# Reading an antibody interface on pyridoxamine 5'-phosphate oxidase

The surface that this antibody Fv covered on an actinomycete pyridoxamine 5'-phosphate oxidase was a patchwork of helices, strands and loops, with acidic residues and arginines around a few hydrophobic side chains.

Target: MSARTGATSSTAPDPVLPSAEVTRAQAEASALEFLRTEAGFAQVTTLDRQGYPVTRSMTVFPATDWTIALVQRATHRRLAQWRAVPRTLVTWVGDPAPGMTNERPHVFDLGRLPSRVVAVRGDAEFMDDDWTVRTYRQHLDEQRAAGHTEAPVRTDDQVRDELVGVLIRPVRVRLEGFGHGPQSFDWTVT

Starting design: VH: EVQLVESGGGLVQPGGSLRLSCAASGFKFSIFPLNWVRQAPGKGLEWVGQITIKDDNYTTHYAESVKGRFTISRDDSKNSLYLQMNSLKTEDTAVYYCAREKSAYPYGFDYWGQGTTVTVSS VL: DIVMTQTPLSLSVTPGQPASISCKSSQSLGENPGYRALNWVLQKPGQSPQRLIYEINFRASGVPDRFSGSGSGTDFTLKISRVEAEDVGVYYCMQNFDGYTFGQGTKLEIK

Folding the sequences together gives this model.
């Protein structure tokens, strides 16, 4: 944000007024842009047979309604975990918001800046083969448009044979680092 | 094109043995659990057993009616599934199909072979 | 073992008319929405079985949209909105929730 006051209108040496609070809608837009342009792999957490959380890094495709599409190898153990218990956590963590500084980020209870965090708690739903083929094609096209041309390309029949489509339907979303200062957002999706 | 071709059927006496094969082509055989399903003359379908994939340690499962008498194995280097049938009974008379299932259980049997006929009679 | 019971065991349908086949399991096939462990298989005369419906209501590739599956818990249904001559054969339901078991089959004939 540029200076709050006009270029020539300062009449006091004191700091400018605080910025207005960020709305949830504004934070969601910023978070989705962060996910498209800056965030790395999502950390997708499922429950194993004994009920312990297991996390793996994945490329996933969140939508503006916070549904998260993914297409997985049919042999991956995660699919069996979702069949048993569909509850899932998907997180992304990024660097602190622009303009934030942290002189001593590793000192307990001192100077730690909020990271940018997006967390989606949801339930996995298995999708049919036609959805999976369409979604694979959409994701491949998006990756190629972003300049990522090194990924292997499967035929539609290979997608049907080798991959399984999953849609994570959001239950709860948490956004940290997308508001003003320490402002965070945490809501149940309806 | 996905193909599953069974062979090895024939006539055998009760108490005898027989080995069936299923040759697969047109897909990545090693990532699919494989199943045997049989159909007695004029009857419905009956699942016989399954062998899983390398990632699942090639675990086998059998219907109670064949447990201890039938053994399923696979050879991923030959794209082949096998059914060793021992101590055969007249009620084992059937057409035997191999069928594949995608690892994403529950998926169902998406491709079936043409079947091979086993006749167990005195 | 989970027992699958189909009704009717035989039906004769005038072409263009609807058909409905019921399949009941001896126990619930799961409370979790992700457990969709009910399939429909068609065996046309003189042919091997072929997958028709998987995961209760997902049509297999190439299956026309006049076929639809529905149900939950212990009660499942296959519907054909307009029966055609090529639909003749024996229809089996199959559960894959715990092991694999088939219904007795329903023979569909053209009247």
């Amino acid at each position: 944000m540029s200076a709050r006051t006009g270029a020539t209108s300062s009449t006091a040496p004191d700091p400018v007024l605080p910025s207005a609070e960020v709305t949830r809608a504004q934070a969601e837009a910023s978070a989705l842009e962060f996910l498209r342009t800056e965030a790395g792999f999502a950390q997708v957490t499922t429950l194993d047979r004994q009920g312990y959380p297991v996390t793996r890094s994945m490329t996933v495709f969140p939508a503006t309604d916070w549904t998260i599409a993914l297409v997985q190898r049919a042999t991956h153990r995660r699919l069996a975990q979702w069949r048993a218990v569909p509850r899932t956590l998907v997180t992304w963590v990024g660097d602190p918001a622009p303009g934030m500084t942290n002189e001593r980020p590793h000192v307990f209870d001192l100077g730690r800046l909020p990271s940018r965090v997006v967390a989606v708690r949801g339930d996995a739903e298995f999708m049919d083969d036609d959805w999976t083929v369409r979604t694979y094609r959409q994701h491949l096209d998006e990756q190629r448009a972003a300049g990522h041309t090194e990924a292997p390309v499967r035929t539609d029949d290979q997608v049907r044979d080798e991959l399984v489509g999953v849609l994570i339907r959001p239950v709860r979303v948490r956004l940290e680092g997308f508001g003003h200062g320490p402002q965070s957002f945490d809501w149940t999706v309806t | 094109e996905v193909q599953l071709v069974e062979s090895g059927g024939g006539l055998v006496q009760p108490g005898g043995s027989l080995r069936l094969s299923c040759a697969a082509s047109g897909f990545k055989f090693s990532i699919f659990p494989l199943n045997w399903v049989r159909q007695a003359p004029g009857k419905g379908l009956e699942w016989v057993g399954q062998i899983t994939i390398k990632d699942d340690n090639y675990t086998t499962h059998y219907a109670e009616s064949v447990k201890g008498r039938f053994t399923i194995s696979r050879d991923d280097s030959k794209n082949s599934l096998y059914l060793q049938m021992n101590s055969l009974k007249t009620e084992d008379t059937a057409v035997y199909y191999c069928a594949r299932e995608k690892s994403a259980y529950p998926y169902g049997f998406d491709y079936w072979g043409q079947g091979t006929t086993v006749t167990v009679s005195s | 073992d989970i027992v699958m019971t189909q009704t009717p065991l035989s039906l004769s349908v005038t072409p263009g008319q609807p058909a409905s086949i019921s399949c009941k399991s001896s126990q619930s096939l799961g409370e979790n929405p992700g457990y969709r462990a009910l399939n429909w298989v068609l065996q046309k005369p003189g042919q091997s079985p072929q997958r028709l419906i998987y995961e209760i209501n997902f049509r297999a590739s190439g299956v026309p949209d006049r076929f639809s599956g529905s149900g939950s818990g212990t009660d499942f249904t296959l519907k054909i909105s307009r029966v055609e001559a090529e639909d003749v054969g024996v229809y089996y339901c199959m559960q894959n929730f715990d092991g694999y078991t088939f219904g007795q089959g329903t023979k569909l004939e053209i009247k």

Structures and outcomes alike were computed, and none was confirmed by experiment. Numbering is sequential along each chain. Binder residues are marked VH or VL, and unmarked residues are the target's. Each design was compared with the working design, the best so far.

## VH phenylalanine 32 to proline, VH serine 103 to arginine, VL asparagine 32 to tyrosine

VH Phe32 had rested on Asp161 and VH Ser103 on Ala74 and Thr75, while VL Asn32 hydrogen-bonded to the Arg83 and Ala84 backbone. Once these substitutions were made, predicted binding was far weaker. No reliable pose emerged to explain why, and the starting design stayed.

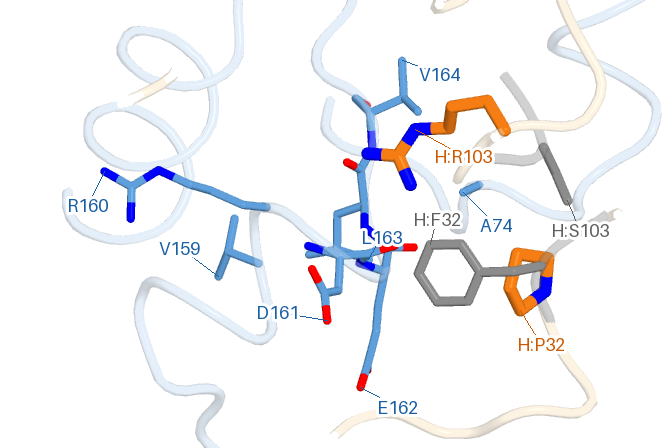
VH serine 103 to arginine and phenylalanine 32 to proline, overlaid near Ala74 and Asp161, with old side chains gray, new ones orange and target residues blue. The close-ups each come from a single predicted structure, whose polar contacts are dashed; the description keeps to bonds found in a majority of the models.

## VH lysine 102 to tryptophan, VL tyrosine 35 to valine, VL glutamate 55 to tryptophan

VH Lys102 had formed a salt bridge with Asp129, and VL Glu55 another with Arg83, which VL Tyr35 also touched. Frankly, this prediction looked like a large step backward, and the design was dropped. Its pose was uncertain, but removing two charge pairs was plausibly costly.

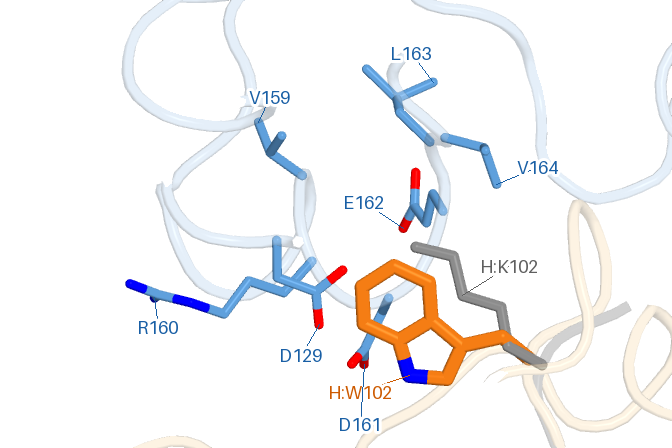
VH lysine 102 to tryptophan, overlaid near Asp129 and Arg160.

## VH phenylalanine 32 to isoleucine, VH proline 106 to lysine, VL tyrosine 54 to leucine

VH Phe32 had touched Asp161, VH Pro106 lay against Arg83, and VL Tyr54 hydrogen-bonded to Asp129. The substitutions seemed strongly unfavorable to predicted binding and were discarded. No dependable pose resulted, though lysine may have repelled Arg83.

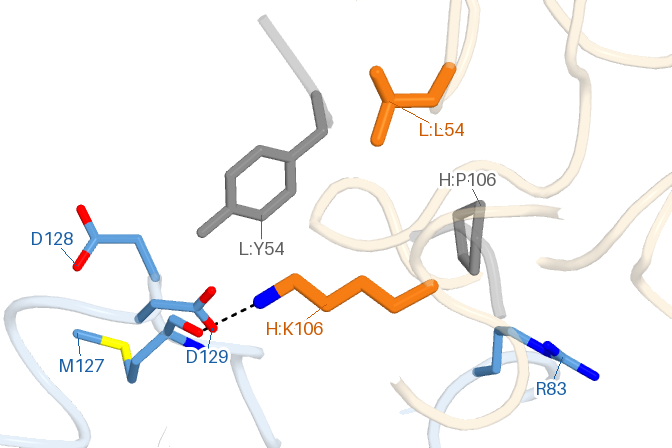
VH proline 106 to lysine and VL tyrosine 54 to leucine, near Arg83 and Asp129.

## VH isoleucine 31 to tyrosine, VH proline 106 to glutamate, VL asparagine 32 to valine

VH Ile31 had contacted Thr75 and Glu162, while VH Pro106 and VL Asn32 met Arg83. With these replaced, modelled binding was much looser, the placement unclear, and the design rejected. Both charges had now fared poorly at VH 106, so proline's rigidity may have mattered, although neither was tested alone.

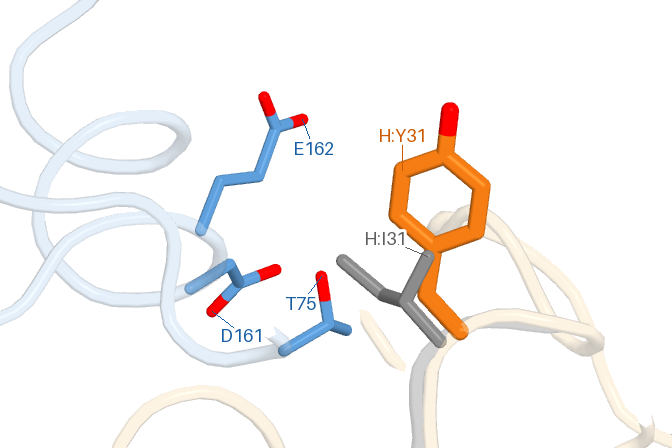
VH isoleucine 31 to tyrosine, overlaid near Thr75 and Glu162.

## VH isoleucine 31 to tyrosine, VH arginine 100 to asparagine, VH tyrosine 105 to glutamate

VH Ile31 had touched Thr75, VH Arg100 paired with Asp161, and the VH Tyr105 backbone bonded to Arg83. This looked like a major predicted setback and was set aside. The pose was unresolved, but a more negative loop probably suited the acidic patch poorly.

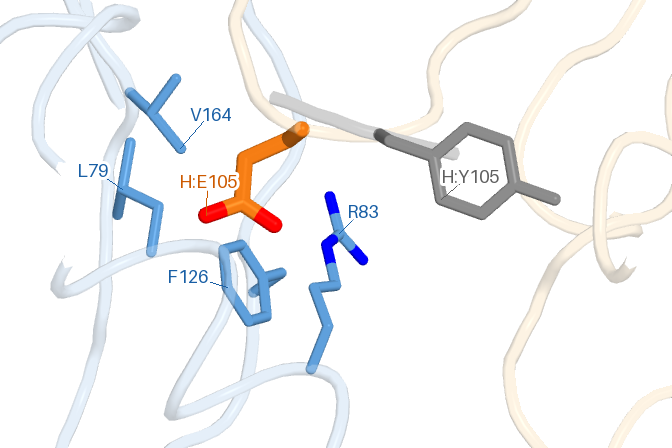
VH tyrosine 105 to glutamate, overlaid near Leu79, Phe126 and Val164.

## VH phenylalanine 27 to arginine, VH aspartate 55 to threonine, VL asparagine 32 to valine

VH Phe27 had only grazed Asp161, and VH Asp55 Thr75, whereas VL Asn32 held the Arg83 and Ala84 backbone. The trio appeared very harmful to computed binding and was not kept. VL Val32 still touched Pro86, but its side chain could not hydrogen-bond, a likely cost. Elsewhere, VH Pro106 left Arg83 and VL Tyr54 lost a bond to Asp129.

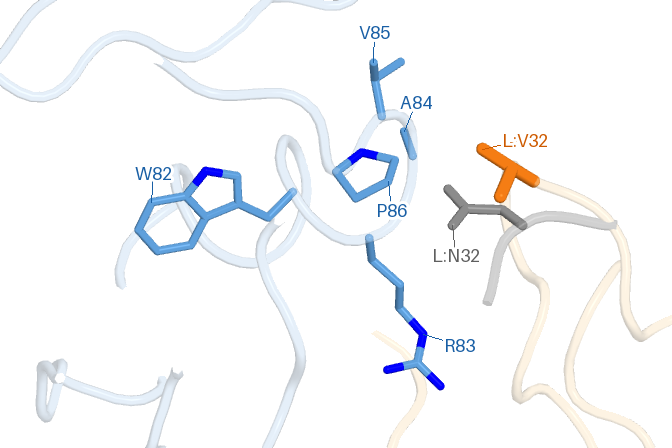
VL asparagine 32 to valine, near Arg83, Ala84 and Pro86.

## VH lysine 102 to asparagine, VH tyrosine 107 to tryptophan, VL tyrosine 54 to lysine

All three original residues had made polar contacts with Asp129. Once they were exchanged, expected binding fell sharply, and the working design stood. Dismantling that network was a plausible cause, though no trustworthy pose showed it.

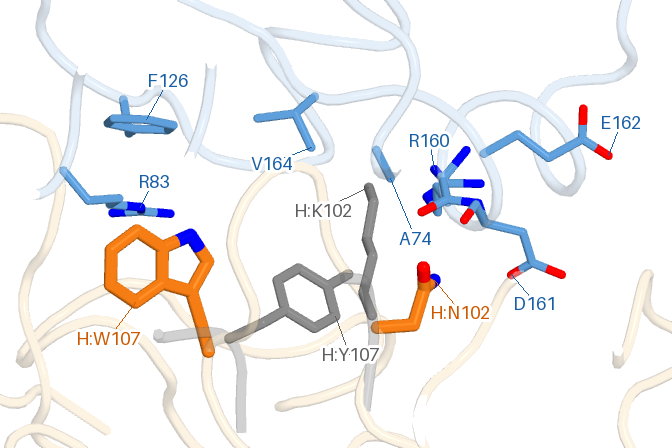
VH lysine 102 to asparagine and tyrosine 107 to tryptophan, overlaid near Phe126 and Arg160.

## VH tyrosine 107 to leucine, VL phenylalanine 58 to asparagine, VL serine 61 to methionine

VH Tyr107 had hydrogen-bonded to Asp129, VL Phe58 covered Phe126 through Asp128, and VL Ser61 brushed Arg160. Honestly, the prediction looked far worse, and the design was abandoned. VL Met61 reached Arg160, but VH Leu107 made no lasting contact and VL Asn58 retained only Asp128. A weaker hold around Asp129 probably contributed.

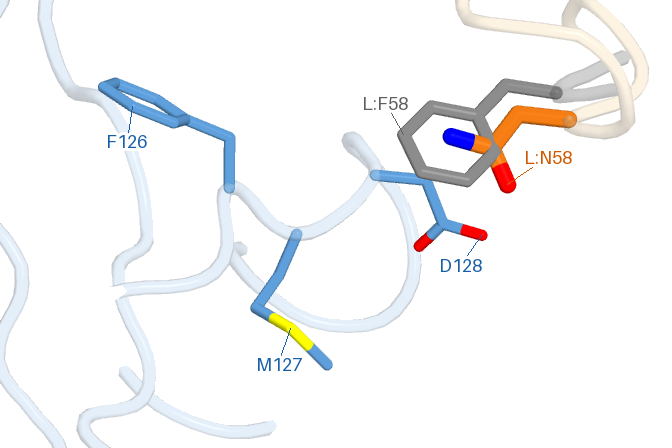
VL phenylalanine 58 to asparagine, beside Phe126, Met127 and Asp128.

## VH arginine 100 to histidine, VL asparagine 32 to phenylalanine, VL phenylalanine 58 to asparagine

VH Arg100 had paired with Asp161, VL Asn32 bonded to target backbone, and VL Phe58 lay across Met127 and its neighbors. The set seemed highly unfavorable to predicted binding and was dropped. Without a settled pose, lost polar contacts remained only a possible explanation.

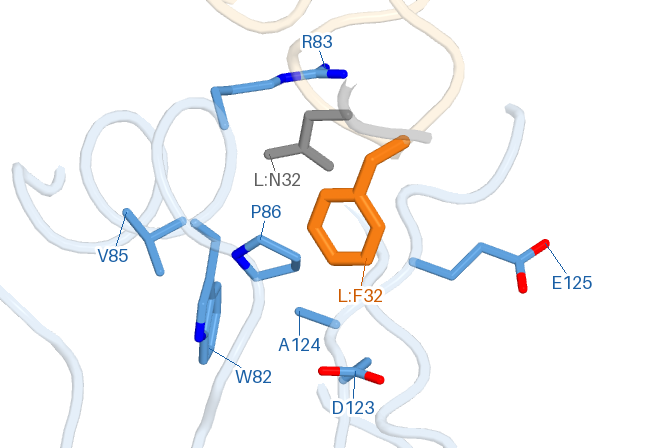
VL asparagine 32 to phenylalanine, overlaid near Trp82, Arg83 and Pro86.

## VH isoleucine 31 to glutamine, VH lysine 102 to tyrosine, VL asparagine 32 to valine

VH Ile31 had touched Glu162 and VL Asn32 Pro86, while VH Lys102 linked Asp129 with the Arg160 and Leu163 backbone. With these substitutions, the binder was predicted to hold far more loosely, so none was retained. The pose was unreliable, but tyrosine presumably could not replace lysine's charged, hydrogen-donating tip.

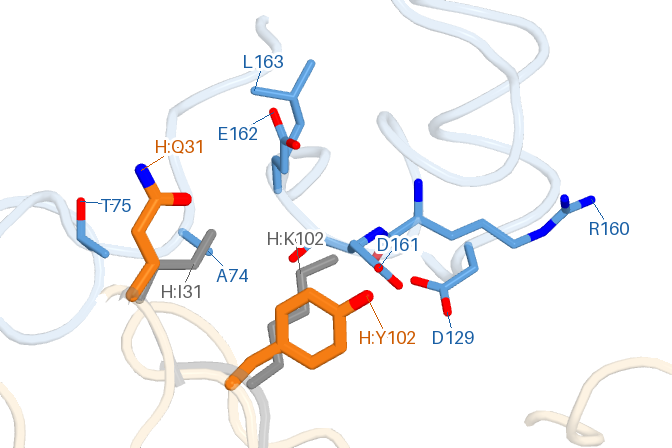
VH lysine 102 to tyrosine and isoleucine 31 to glutamine, overlaid near Thr75 and Asp129.

## VH alanine 104 to histidine, VH tyrosine 107 to arginine, VL tyrosine 35 to asparagine

VH Ala104 had contacted Arg83 and Val164, VH Tyr107 Asp129, and VL Tyr35 Arg83. The prediction looked like a step backward, and the starting design remained. VH His104 bonded to the backbone from Thr75 to Arg77, VH Arg107 paired with Asp129, and VL Asn35 bonded to Arg83. However, Arg83 lost its bonds to VL Gly34 and VL Glu55. These mixed changes did not clearly explain the decline.

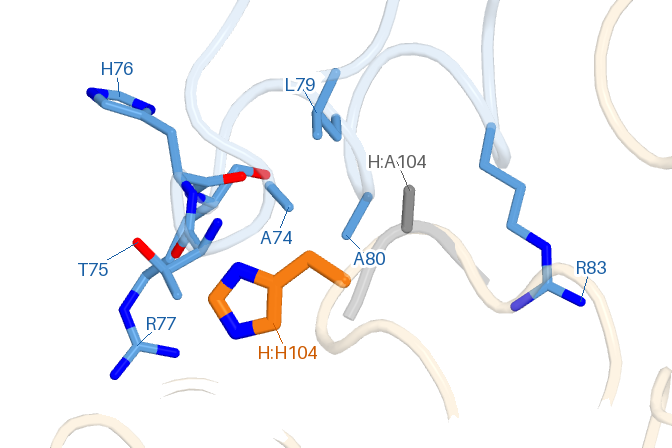
VH alanine 104 to histidine, beside Thr75, His76 and Arg77.

## VH arginine 100 to aspartate, VL asparagine 32 to tyrosine, VL tyrosine 54 to histidine

VH Arg100 had engaged Asp161, VL Asn32 the Arg83 backbone, and VL Tyr54 Asp129. This combination appeared severely damaging to modelled binding and was discarded. No clear pose formed, though the reversed charge may have repelled Asp161.

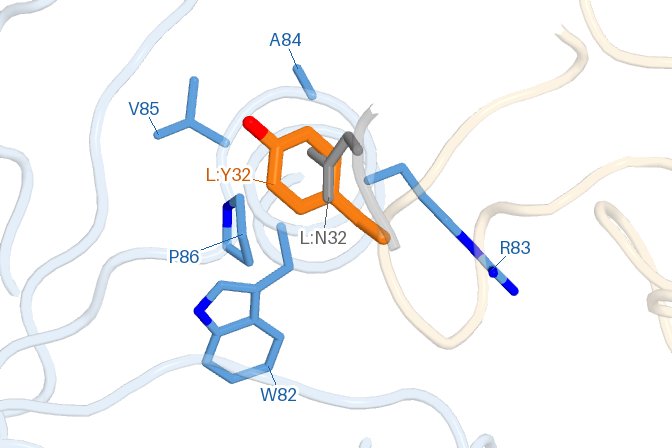
VL asparagine 32 to tyrosine, overlaid near Arg83 and Pro86.

## VH tyrosine 107 to arginine, VL glycine 34 to alanine, VL tyrosine 35 to asparagine

VH Tyr107 had hydrogen-bonded to Asp129, while the VL Gly34 backbone and VL Tyr35 met Arg83. Once these substitutions were in place, predicted binding tightened, and this became the working design.

VH Arg107 formed a salt bridge with Asp129 and bonded to the Met127 backbone. VL Ala34 nestled against Trp82 and Phe126, and VL Asn35 bonded to both the side chain and backbone of Arg83, although the VL Glu55 salt bridge disappeared. Better charge matching and added packing probably helped. The same arginine and asparagine had lost ground alongside VH His104, suggesting that the accompanying substitution mattered.

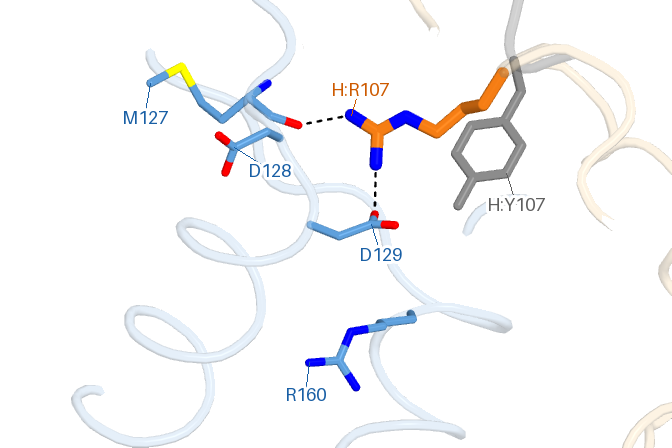
VH tyrosine 107 to arginine, beside Met127 and Asp129.

## VH phenylalanine 27 to arginine, VH arginine 100 to leucine, VL phenylalanine 58 to leucine

VH Phe27 had skimmed Asp161, VH Arg100 paired with it, and VL Phe58 covered Phe126 through Asp128. The computed result looked like a long step backward and was not carried forward. Its pose was doubtful, but the missing Asp161 salt bridge was again a suspect.

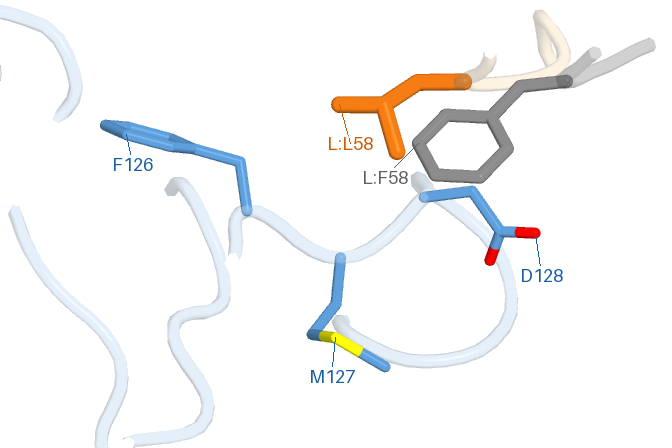
VL phenylalanine 58 to leucine, near Phe126, Met127 and Asp128.

## VH alanine 104 to asparagine, VH tyrosine 105 to threonine, VL asparagine 57 to serine

In the working design, VH Ala104 touched Leu79, VH Tyr105 lay against Leu79, Phe126 and Val164, and VL Asn57 had no consistent contact. The substitutions seemed favorable to predicted binding, and all were kept.

VH Asn104 retained Leu79 and added hydrogen bonds to the Ala74 and His76 backbone. VH Thr105 touched Val164 and bonded through its backbone to Arg83, while VL Ser57 stayed unengaged. VH Pro106 now reached Phe126, so the smaller threonine may have let the loop settle.

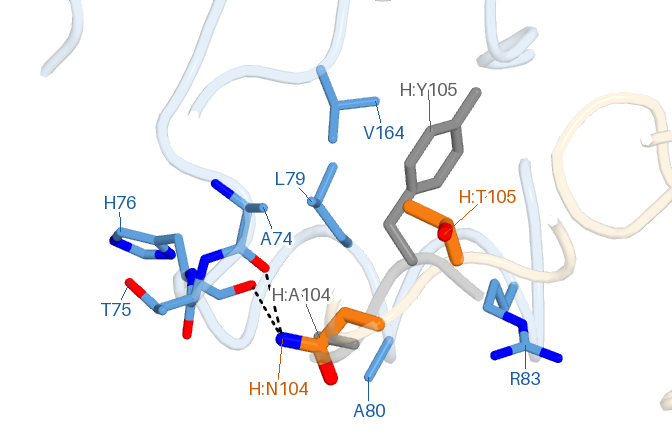
VH alanine 104 to asparagine and tyrosine 105 to threonine, near Ala74, His76 and Val164.

## VH phenylalanine 27 to tyrosine, VH phenylalanine 32 to asparagine, VH threonine 105 to tyrosine

VH Phe27 had grazed Asp161, VH Phe32 rested on it, and VH Thr105 met Arg83 and Val164. With these changed, expected binding loosened, and the working design was retained. VH Tyr27 remained marginal and VH Asn32 disengaged. VH Tyr105 packed more widely, but VH Asn104 lost its His76 bond, so the losses perhaps outweighed the extra packing.

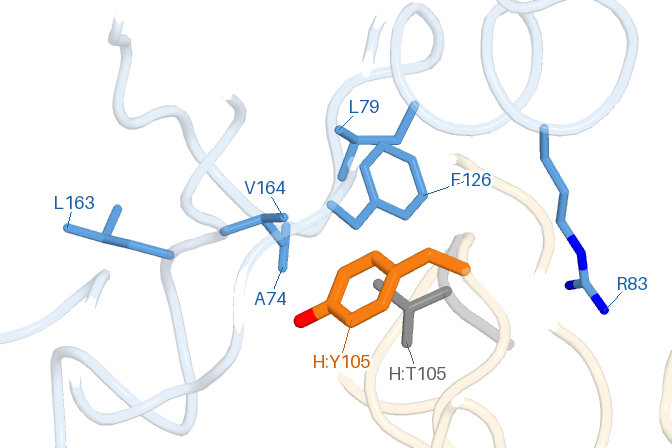
VH threonine 105 to tyrosine, among Ala74, Leu79, Phe126 and Val164.

## What this target wanted from a binder

The best design carried VH Asn104, Thr105 and Arg107 with VL Ala34, Asn35 and Ser57. It had a confidently modelled interface and was predicted to bind far better than the start.

Final design: VH: EVQLVESGGGLVQPGGSLRLSCAASGFKFSIFPLNWVRQAPGKGLEWVGQITIKDDNYTTHYAESVKGRFTISRDDSKNSLYLQMNSLKTEDTAVYYCAREKSNTPRGFDYWGQGTTVTVSS VL: DIVMTQTPLSLSVTPGQPASISCKSSQSLGENPANRALNWVLQKPGQSPQRLIYEISFRASGVPDRFSGSGSGTDFTLKISRVEAEDVGVYYCMQNFDGYTFGQGTKLEIK

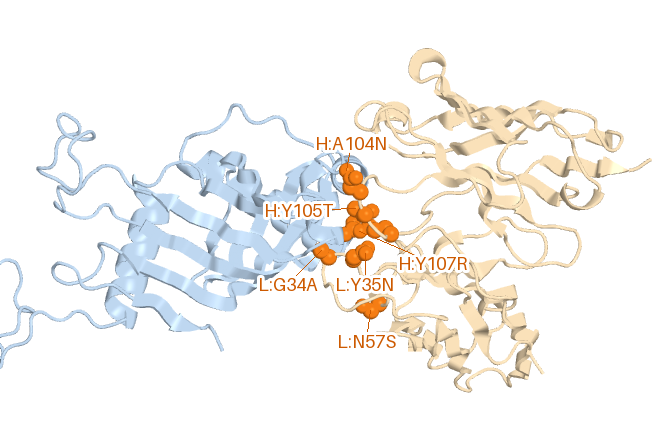
The final complex, with the target pale blue, the binder pale orange and substituted side chains as orange spheres.

The predictions favored positive side chains facing the acidic patch: VH Arg100 at Asp161, and VH Lys102 and VH Arg107 at Asp129. They favored asparagine at VH 104 and VL 32 to bond with target backbone, and at VL 35 to hold Arg83. Compact VL Ala34, VH Thr105 and VH Pro106 suited the surface formed by Trp82, Phe126 and Val164, while VH Phe32, VL Tyr54 and VL Phe58 stayed aromatic.

They disfavored designs that removed those positive charges, replaced those aromatics, or put hydrophobic or aromatic side chains at VL 32. Because substitutions always came in threes, each preference at a single position remained an inference.